# Fitting an antibody Fv to an NTF2 fold protein

The starting design is an antibody Fv, numbered sequentially along each chain: VH: EVQLVESGGGLVQPGGSLRLSCAASGFTFSSYSMSWVRQAPGKGLEWVATIYNSGGSTYYLDSVKGRFTISRDSSKNTLYLQMNSLRAEDTAVYYCAPQRHSRFQYWGQGTLVTVSS VL: DIQMTQSPSSLSASVGDRVTITCKASQNVFKLVAWYQQKPGKAPKTLIYLASRLHTGVPSRFSGSGSGTDFTLTISSLQPEDFATYFCLQSLATPYTFGQGTKVEIK

Its target is an NTF2 fold domain-containing protein from Burkholderiales: MEISNIVHSEKMAAELAEVYIANIYGQKAAERQKPYLVTQVDGYWQVIGGMHKRQLGGTFEIHIAKDDGSILQLIHSR

Backbone model:
Amino acid sequence: MEISNIVHSEKMAAELAEVYIANIYGQKAAERQKPYLVTQVDGYWQVIGGMHKRQLGGTFEIHIAKDDGSILQLIHSR
Amino acid sequence: EVQLVESGGGLVQPGGSLRLSCAASGFTFSSYSMSWVRQAPGKGLEWVATIYNSGGSTYYLDSVKGRFTISRDSSKNTLYLQMNSLRAEDTAVYYCAPQRHSRFQYWGQGTLVTVSS
Amino acid sequence: DIQMTQSPSSLSASVGDRVTITCKASQNVFKLVAWYQQKPGKAPKTLIYLASRLHTGVPSRFSGSGSGTDFTLTISSLQPEDFATYFCLQSLATPYTFGQGTKVEIK
């Protein structure tokens, strides 16, 4: 049995993005950019970190495959 | 048919300036991040700078930060690299490379920048 | 910064040989590795992206594998047009970094 569409919701996409960003840039970076903007695109989720007042540094944009949750692209200003 | 034509390279003295251009056609320019990648004679590839889709955030190699400015003009489908305070170590062929999903999808043929007294 | 270390730096091989080139990342880059081919005086060509996906128009004798820190480019049966220099690239984090290159030469 082959499992696909593992990342099946906006909620799961946002949660997985948080895990990725926390592990790559640190927990505080992930928390400071909430709430995330999640957009469904053909084949993947686009998750973008939020810009808040007094936040220093940039925001992330991550593309997460719907099928298996793998990172397709990651951009973060630092 | 994708075309990427770099121009603006040449011979310049240390401390000088050059502006590179990359005219693009055959793809939806606004849907790609755009990068410059350089190669010194006889050496490997080195990423220089990237600009997001729609003229967004910019990123630079540390050694060029503050001297080089990447920009794009979507109305002309053109990527630019303004290079100021040039140094001998900036001597290289500079390639224009549209980027999508973790690859440089297309590559131009490059334009040579030579920084020499 | 993430460092990409290729091995070998060069190799000699005959037409028909199986060739394997490795690239090691200094930290987990997931599958965000691409492979490029470059012939003297020419622009690079994209071969593989996302560690294992074949770029459009690339012959099926090229394949890529790996995730995390260890990545491999394989040419299953070397052809005359495959003598070139090969580079890996990580694109997890800026500065994006290439391996130092592997030159594949005729034995």

All structures and effects here come from computation, not measurement.

The Fv sits along the target's last strand. VH His101 and Ser102 hydrogen-bond to target Gln73 and Leu72, while VH Tyr52 and Tyr59 cover Ile75 through Ser77. VL Phe30, Leu32, Leu50 and Leu92 meet a hydrophobic patch including target Ile24, Ile71, Leu72 and Leu74. Each variant is built on, and compared with, the best design so far.

## VH N53T

Is there any binding penalty from VH N53T?

Prediction: Yes, a penalty. Neither asparagine nor threonine at this CDR-H2 position keeps a steady hold on the target, so contacts leave the decline unexplained.

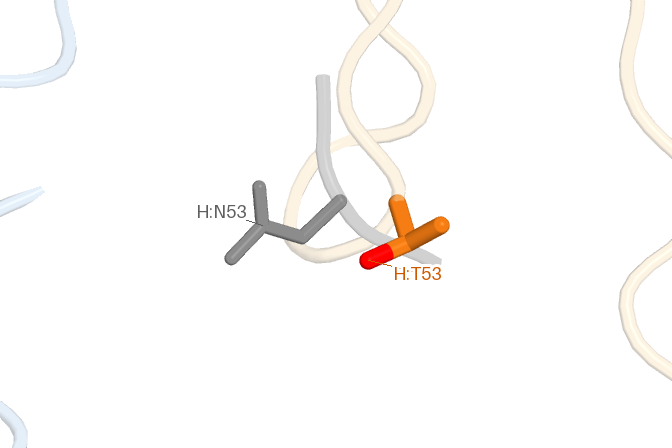
VH N53T, with the old binder overlaid on the new pose, the old side chain gray, the new orange, and no target residue (blue in these close-ups) near enough to draw. Here and below, any dashes link polar atoms that lie close in one sampled model; only those that persist from model to model count as bonds in the text.

## VL L32Y

Should we expect VL L32Y to improve the binder?

Prediction: No, expect a steep decline. Leucine in CDR-L1 rests against target Ile71, but with tyrosine the model cannot place the Fv reliably. A larger, hydroxyl-bearing side chain may fit this greasy spot poorly.

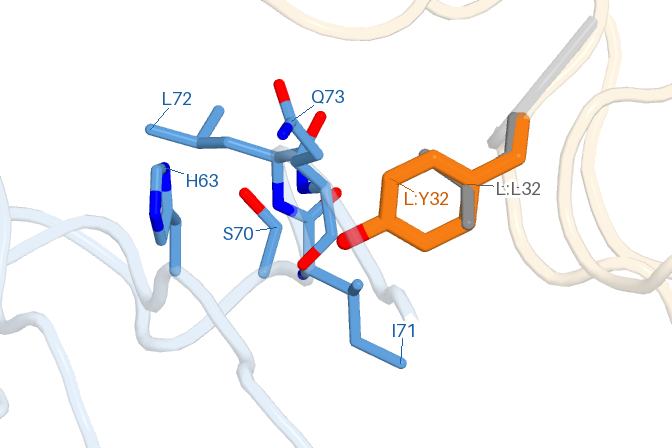
VL L32Y overlaid on the earlier pose, near target Ile71, Leu72 and Gln73.

## VL R53K

Does the VL R53K variant bind more or less avidly?

Prediction: About equally avidly. Arginine in CDR-L2 only grazes target Leu72. Lysine keeps the charge and loses that apparently minor contact.

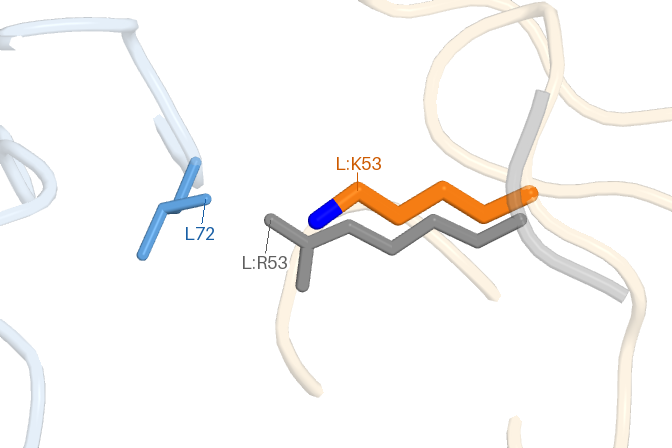
VL R53K beside target Leu72.

## VH Y52T

Give a verdict on VH Y52T: tighter, looser or the same?

Prediction: Tighter, and the substitution is kept. Threonine in CDR-H2 packs against target Ile75, as tyrosine does. VH Tyr59 gains hydrogen bonds to target Thr59 and His76, and VH Ser102 to Gln73, though VL Phe30 leaves Ile71. The smaller side chain may let its neighbors settle closer.

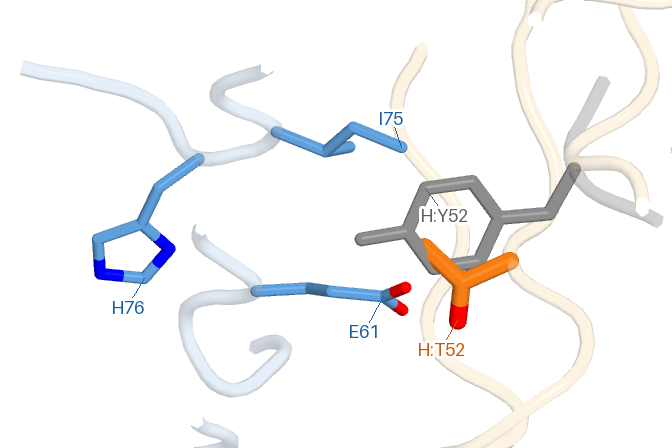
VH Y52T with target Glu61, Ile75 and His76.

## VH T52F, VH Q99N and VL Y96S

Do VH T52F, VH Q99N and VL Y96S together carry a penalty?

Prediction: Yes, a heavy one, and no dependable pose emerges. Beforehand, VH Thr52 meets target Ile75, VH Gln99 brushes Gln73 and Ile75, and VL Tyr96 bonds to the Leu74 backbone. This variant cannot apportion blame among the three.

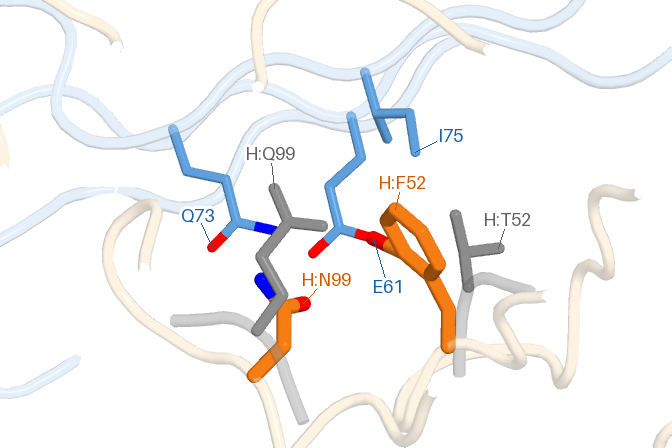
VH T52F and Q99N with target Glu61, Gln73 and Ile75.

## VL Y96L

If we introduce VL Y96L, should the binder improve?

Prediction: No, expect a large decline. Leucine cannot reproduce this CDR-L3 tyrosine's hydrogen bond to the target Leu74 backbone. The pose becomes uncertain, however, so contacts cannot establish the cause.

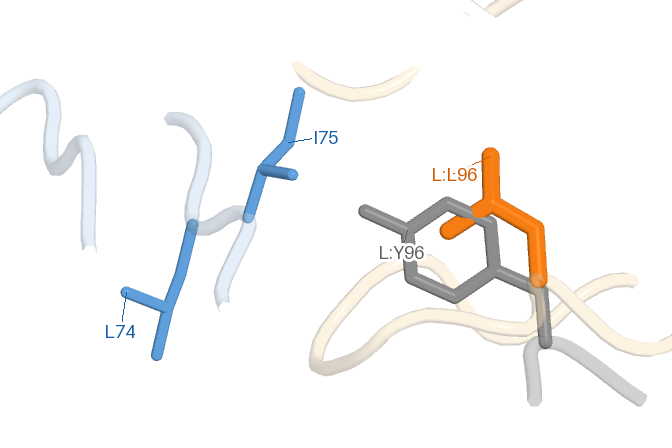
VL Y96L beside target Leu74 and Ile75.

## VH G56A

Is binding more or less avid with VH G56A?

Prediction: Much the same. This CDR-H2 position has no lasting target contact either way, and the loop seems to accommodate the added methyl group.

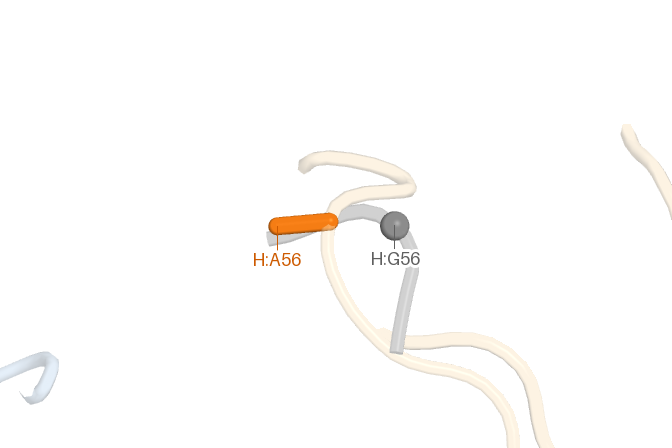
VH G56A, with no target residue near enough to draw.

## VH S33R

What is the verdict on VH S33R: tighter, looser or unchanged?

Prediction: Much looser. Serine in CDR-H1 lightly touches target Gln73 and Ile75. Arginine packs against both and forms a salt bridge with Glu61, while VL Thr94 and Tyr96 also reach Ile75. But VH Thr52 loses Ile75, and VH Ser57 loses target Gly58 and Thr59. The long side chain probably displaces CDR-H2, costing more than the salt bridge returns.

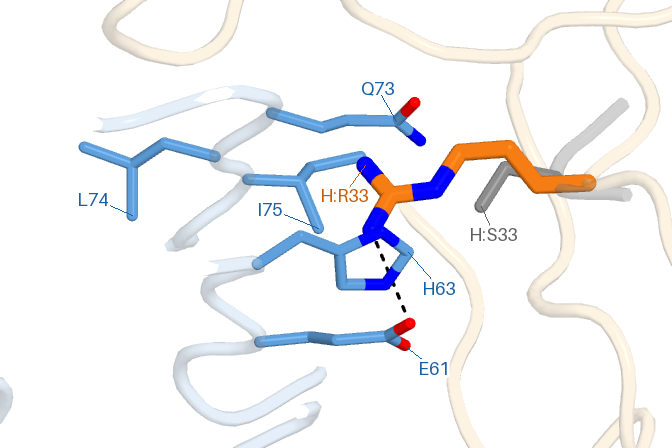
VH S33R among target Glu61, His63, Gln73 and Ile75.

## VL Y96S

Is there any penalty from VL Y96S alone?

Prediction: None to speak of, and no bonus either. Serine gives up the bond to target Leu74, so that bond looks dispensable and its loss cannot by itself explain Y96L. Perhaps leucine's branched, nonpolar shape fits badly. The earlier triple variant's decline evidently involves at least one of its VH substitutions.

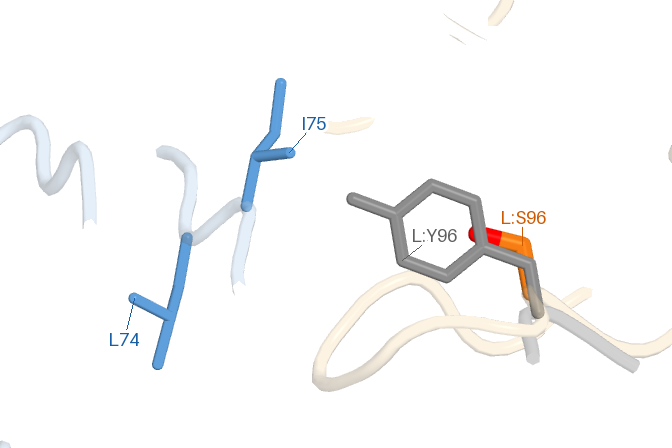
VL Y96S beside target Leu74 and Ile75.

## VH S102Q

Should we expect an improvement from VH S102Q?

Prediction: No, expect a decline. This CDR-H3 serine bonds to the target Leu72 backbone through both side chain and main chain, and also bonds to Gln73. Glutamine bonds to the Leu74 backbone instead, and the pose shifts. CDR-H2 picks up Glu61 and Tyr44 but loses its Thr52 and Ser57 contacts with target Ile75, Gly58 and Thr59. A short side chain seems to keep the Fv aligned on the strand.

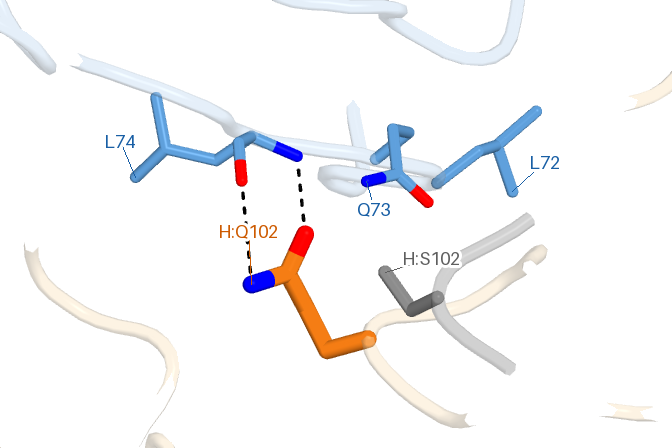
VH S102Q along target Leu72, Gln73 and Leu74.

## VH R100L, VH S102Q and VL L32F

Does combining VH R100L, VH S102Q and VL L32F make binding more or less avid?

Prediction: Less avid. VH position 100 touches the target only lightly with either residue. VL Phe32 keeps target Leu74 but trades Ile71 for Ile24. VH Gln102 again bonds to Leu74, with the same CDR-H2 changes as before. S102Q could therefore account for the decline, leaving the other two effects unresolved.

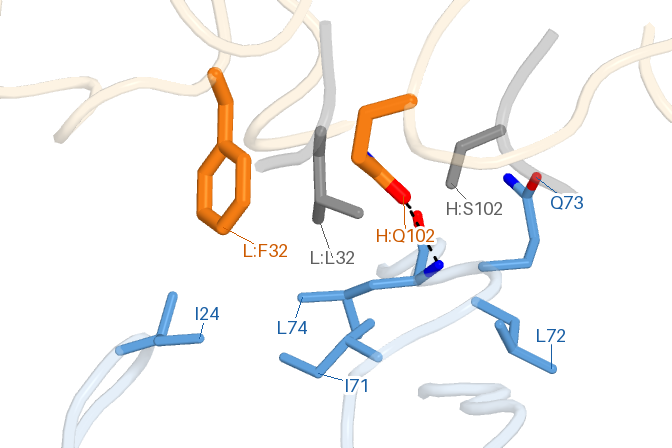
VH S102Q and VL L32F with target Ile24, Ile71, Leu72 and Leu74.

## VH Q99H, VH R100Q and VL Y96S

Tighter, looser or the same with VH Q99H, VH R100Q and VL Y96S?

Prediction: Far looser. VH His99 presses on target Gln73 where glutamine skims it, VH Gln100 stays marginal, and VL Ser96 drops the Leu74 bond. VH Thr52 and Ser57 again lose their grip. Since Y96S alone is tolerated, the CDR-H3 pair is implicated, alone or in combination with it.

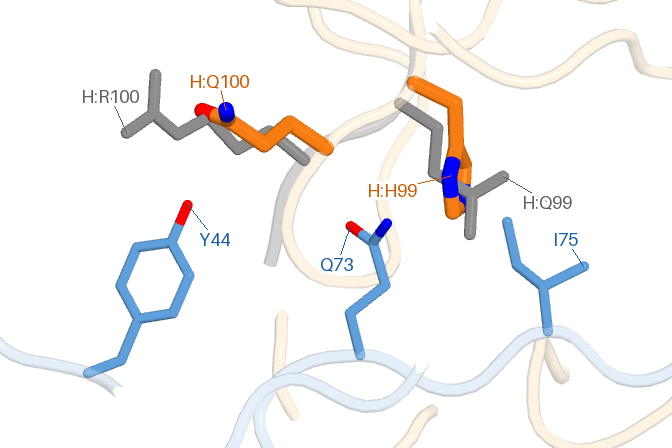
VH Q99H and R100Q near target Tyr44, Gln73 and Ile75.

## VH N53T

Is there any penalty from VH N53T, now beside Thr52?

Prediction: None; it is a bonus, and it carries forward. Where asparagine has no steady partner, threonine bonds to target Glu61 through both backbone and side chain. VH Ser33 also gains a bond to Gln73. The same substitution hurts beside Tyr52, suggesting that the smaller neighbor lets this loop reach Glu61.

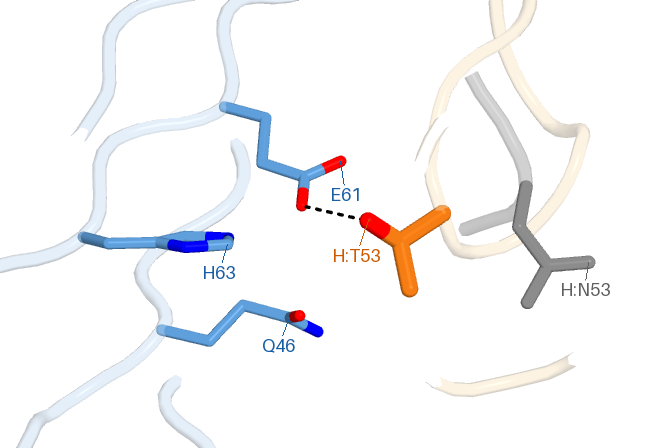
VH N53T with target Gln46, Glu61 and His63.

## VH S31G, S54M and H101Y

If we introduce VH S31G, S54M and H101Y, should the binder improve?

Prediction: Yes, improvement is expected, and all three are kept. VH Gly31 just reaches target Tyr44, where serine has no steady contact. VH Met54 packs against Leu37 and Ile48, whereas serine only brushes Ile48 and Glu61. VH Tyr101 retains histidine's Leu72 packing and backbone bond to Gln73, and adds Tyr44. Better coverage of nonpolar strand residues plausibly helps, but no single substitution can be credited.

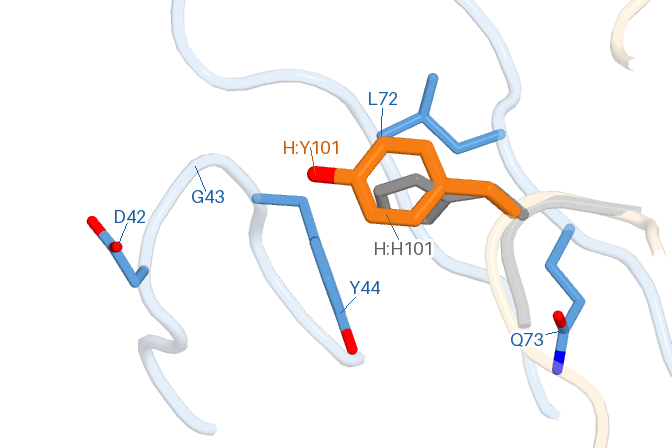
VH H101Y with target Tyr44, Leu72 and Gln73.

## VL R53G

Does the VL R53G variant bind more or less avidly?

Prediction: About equally avidly. Glycine removes both the charge and the glancing contact with target Leu72. As with lysine, this position appears to contribute little.

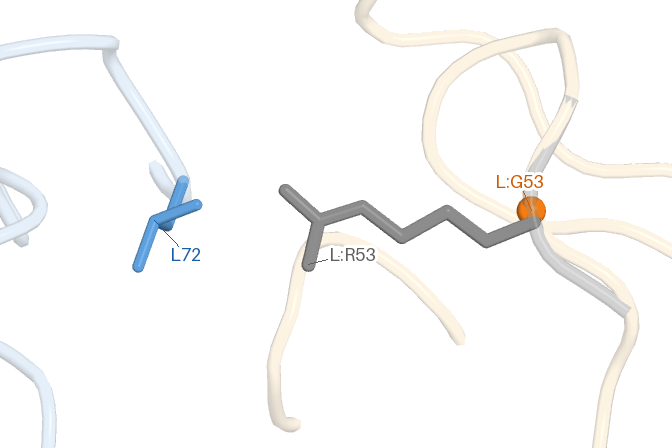
VL R53G beside target Leu72.

## What this target wants

The best design carries VH S31G, Y52T, N53T, S54M and H101Y: VH: EVQLVESGGGLVQPGGSLRLSCAASGFTFSGYSMSWVRQAPGKGLEWVATITTMGGSTYYLDSVKGRFTISRDSSKNTLYLQMNSLRAEDTAVYYCAPQRYSRFQYWGQGTLVTVSS VL: DIQMTQSPSSLSASVGDRVTITCKASQNVFKLVAWYQQKPGKAPKTLIYLASRLHTGVPSRFSGSGSGTDFTLTISSLQPEDFATYFCLQSLATPYTFGQGTKVEIK

It is predicted to bind far better than the start, with a confidently modelled interface.

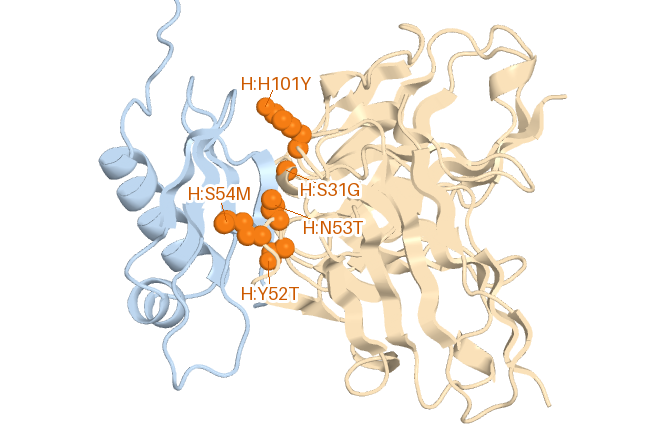
The final complex, target pale blue and binder pale orange, with side chains that differ from the start as orange spheres.

The predictions favor hydrogen bonds along target Leu72 through His76, supplied by VH Ser33, Tyr59, Tyr101 and Ser102 and by VL Thr94. They favor small residues at VH 33 and 102, and threonines at VH 52 and 53 to meet Ile75 and Glu61. VH Ser57 holds target Gly58 and Thr59, contacts lost in several variants predicted to bind less well.

Nonpolar packing surrounds these bonds. VL Phe30, Leu32, Leu50 and Leu92 cover target Ile24, Ile71, Leu72 and Leu74. VH Met54 and Tyr101, favored as a group with Gly31, extend coverage to Leu37, Ile48 and Tyr44.

The predictions disfavor arginine at VH 33, glutamine at VH 102, tyrosine at VL 32 and leucine at VL 96. They also suggest caution at VH 99, which is changed only in poorly faring combinations. VL 53 and VH 56 tolerate the substitutions tried, with no predicted gain.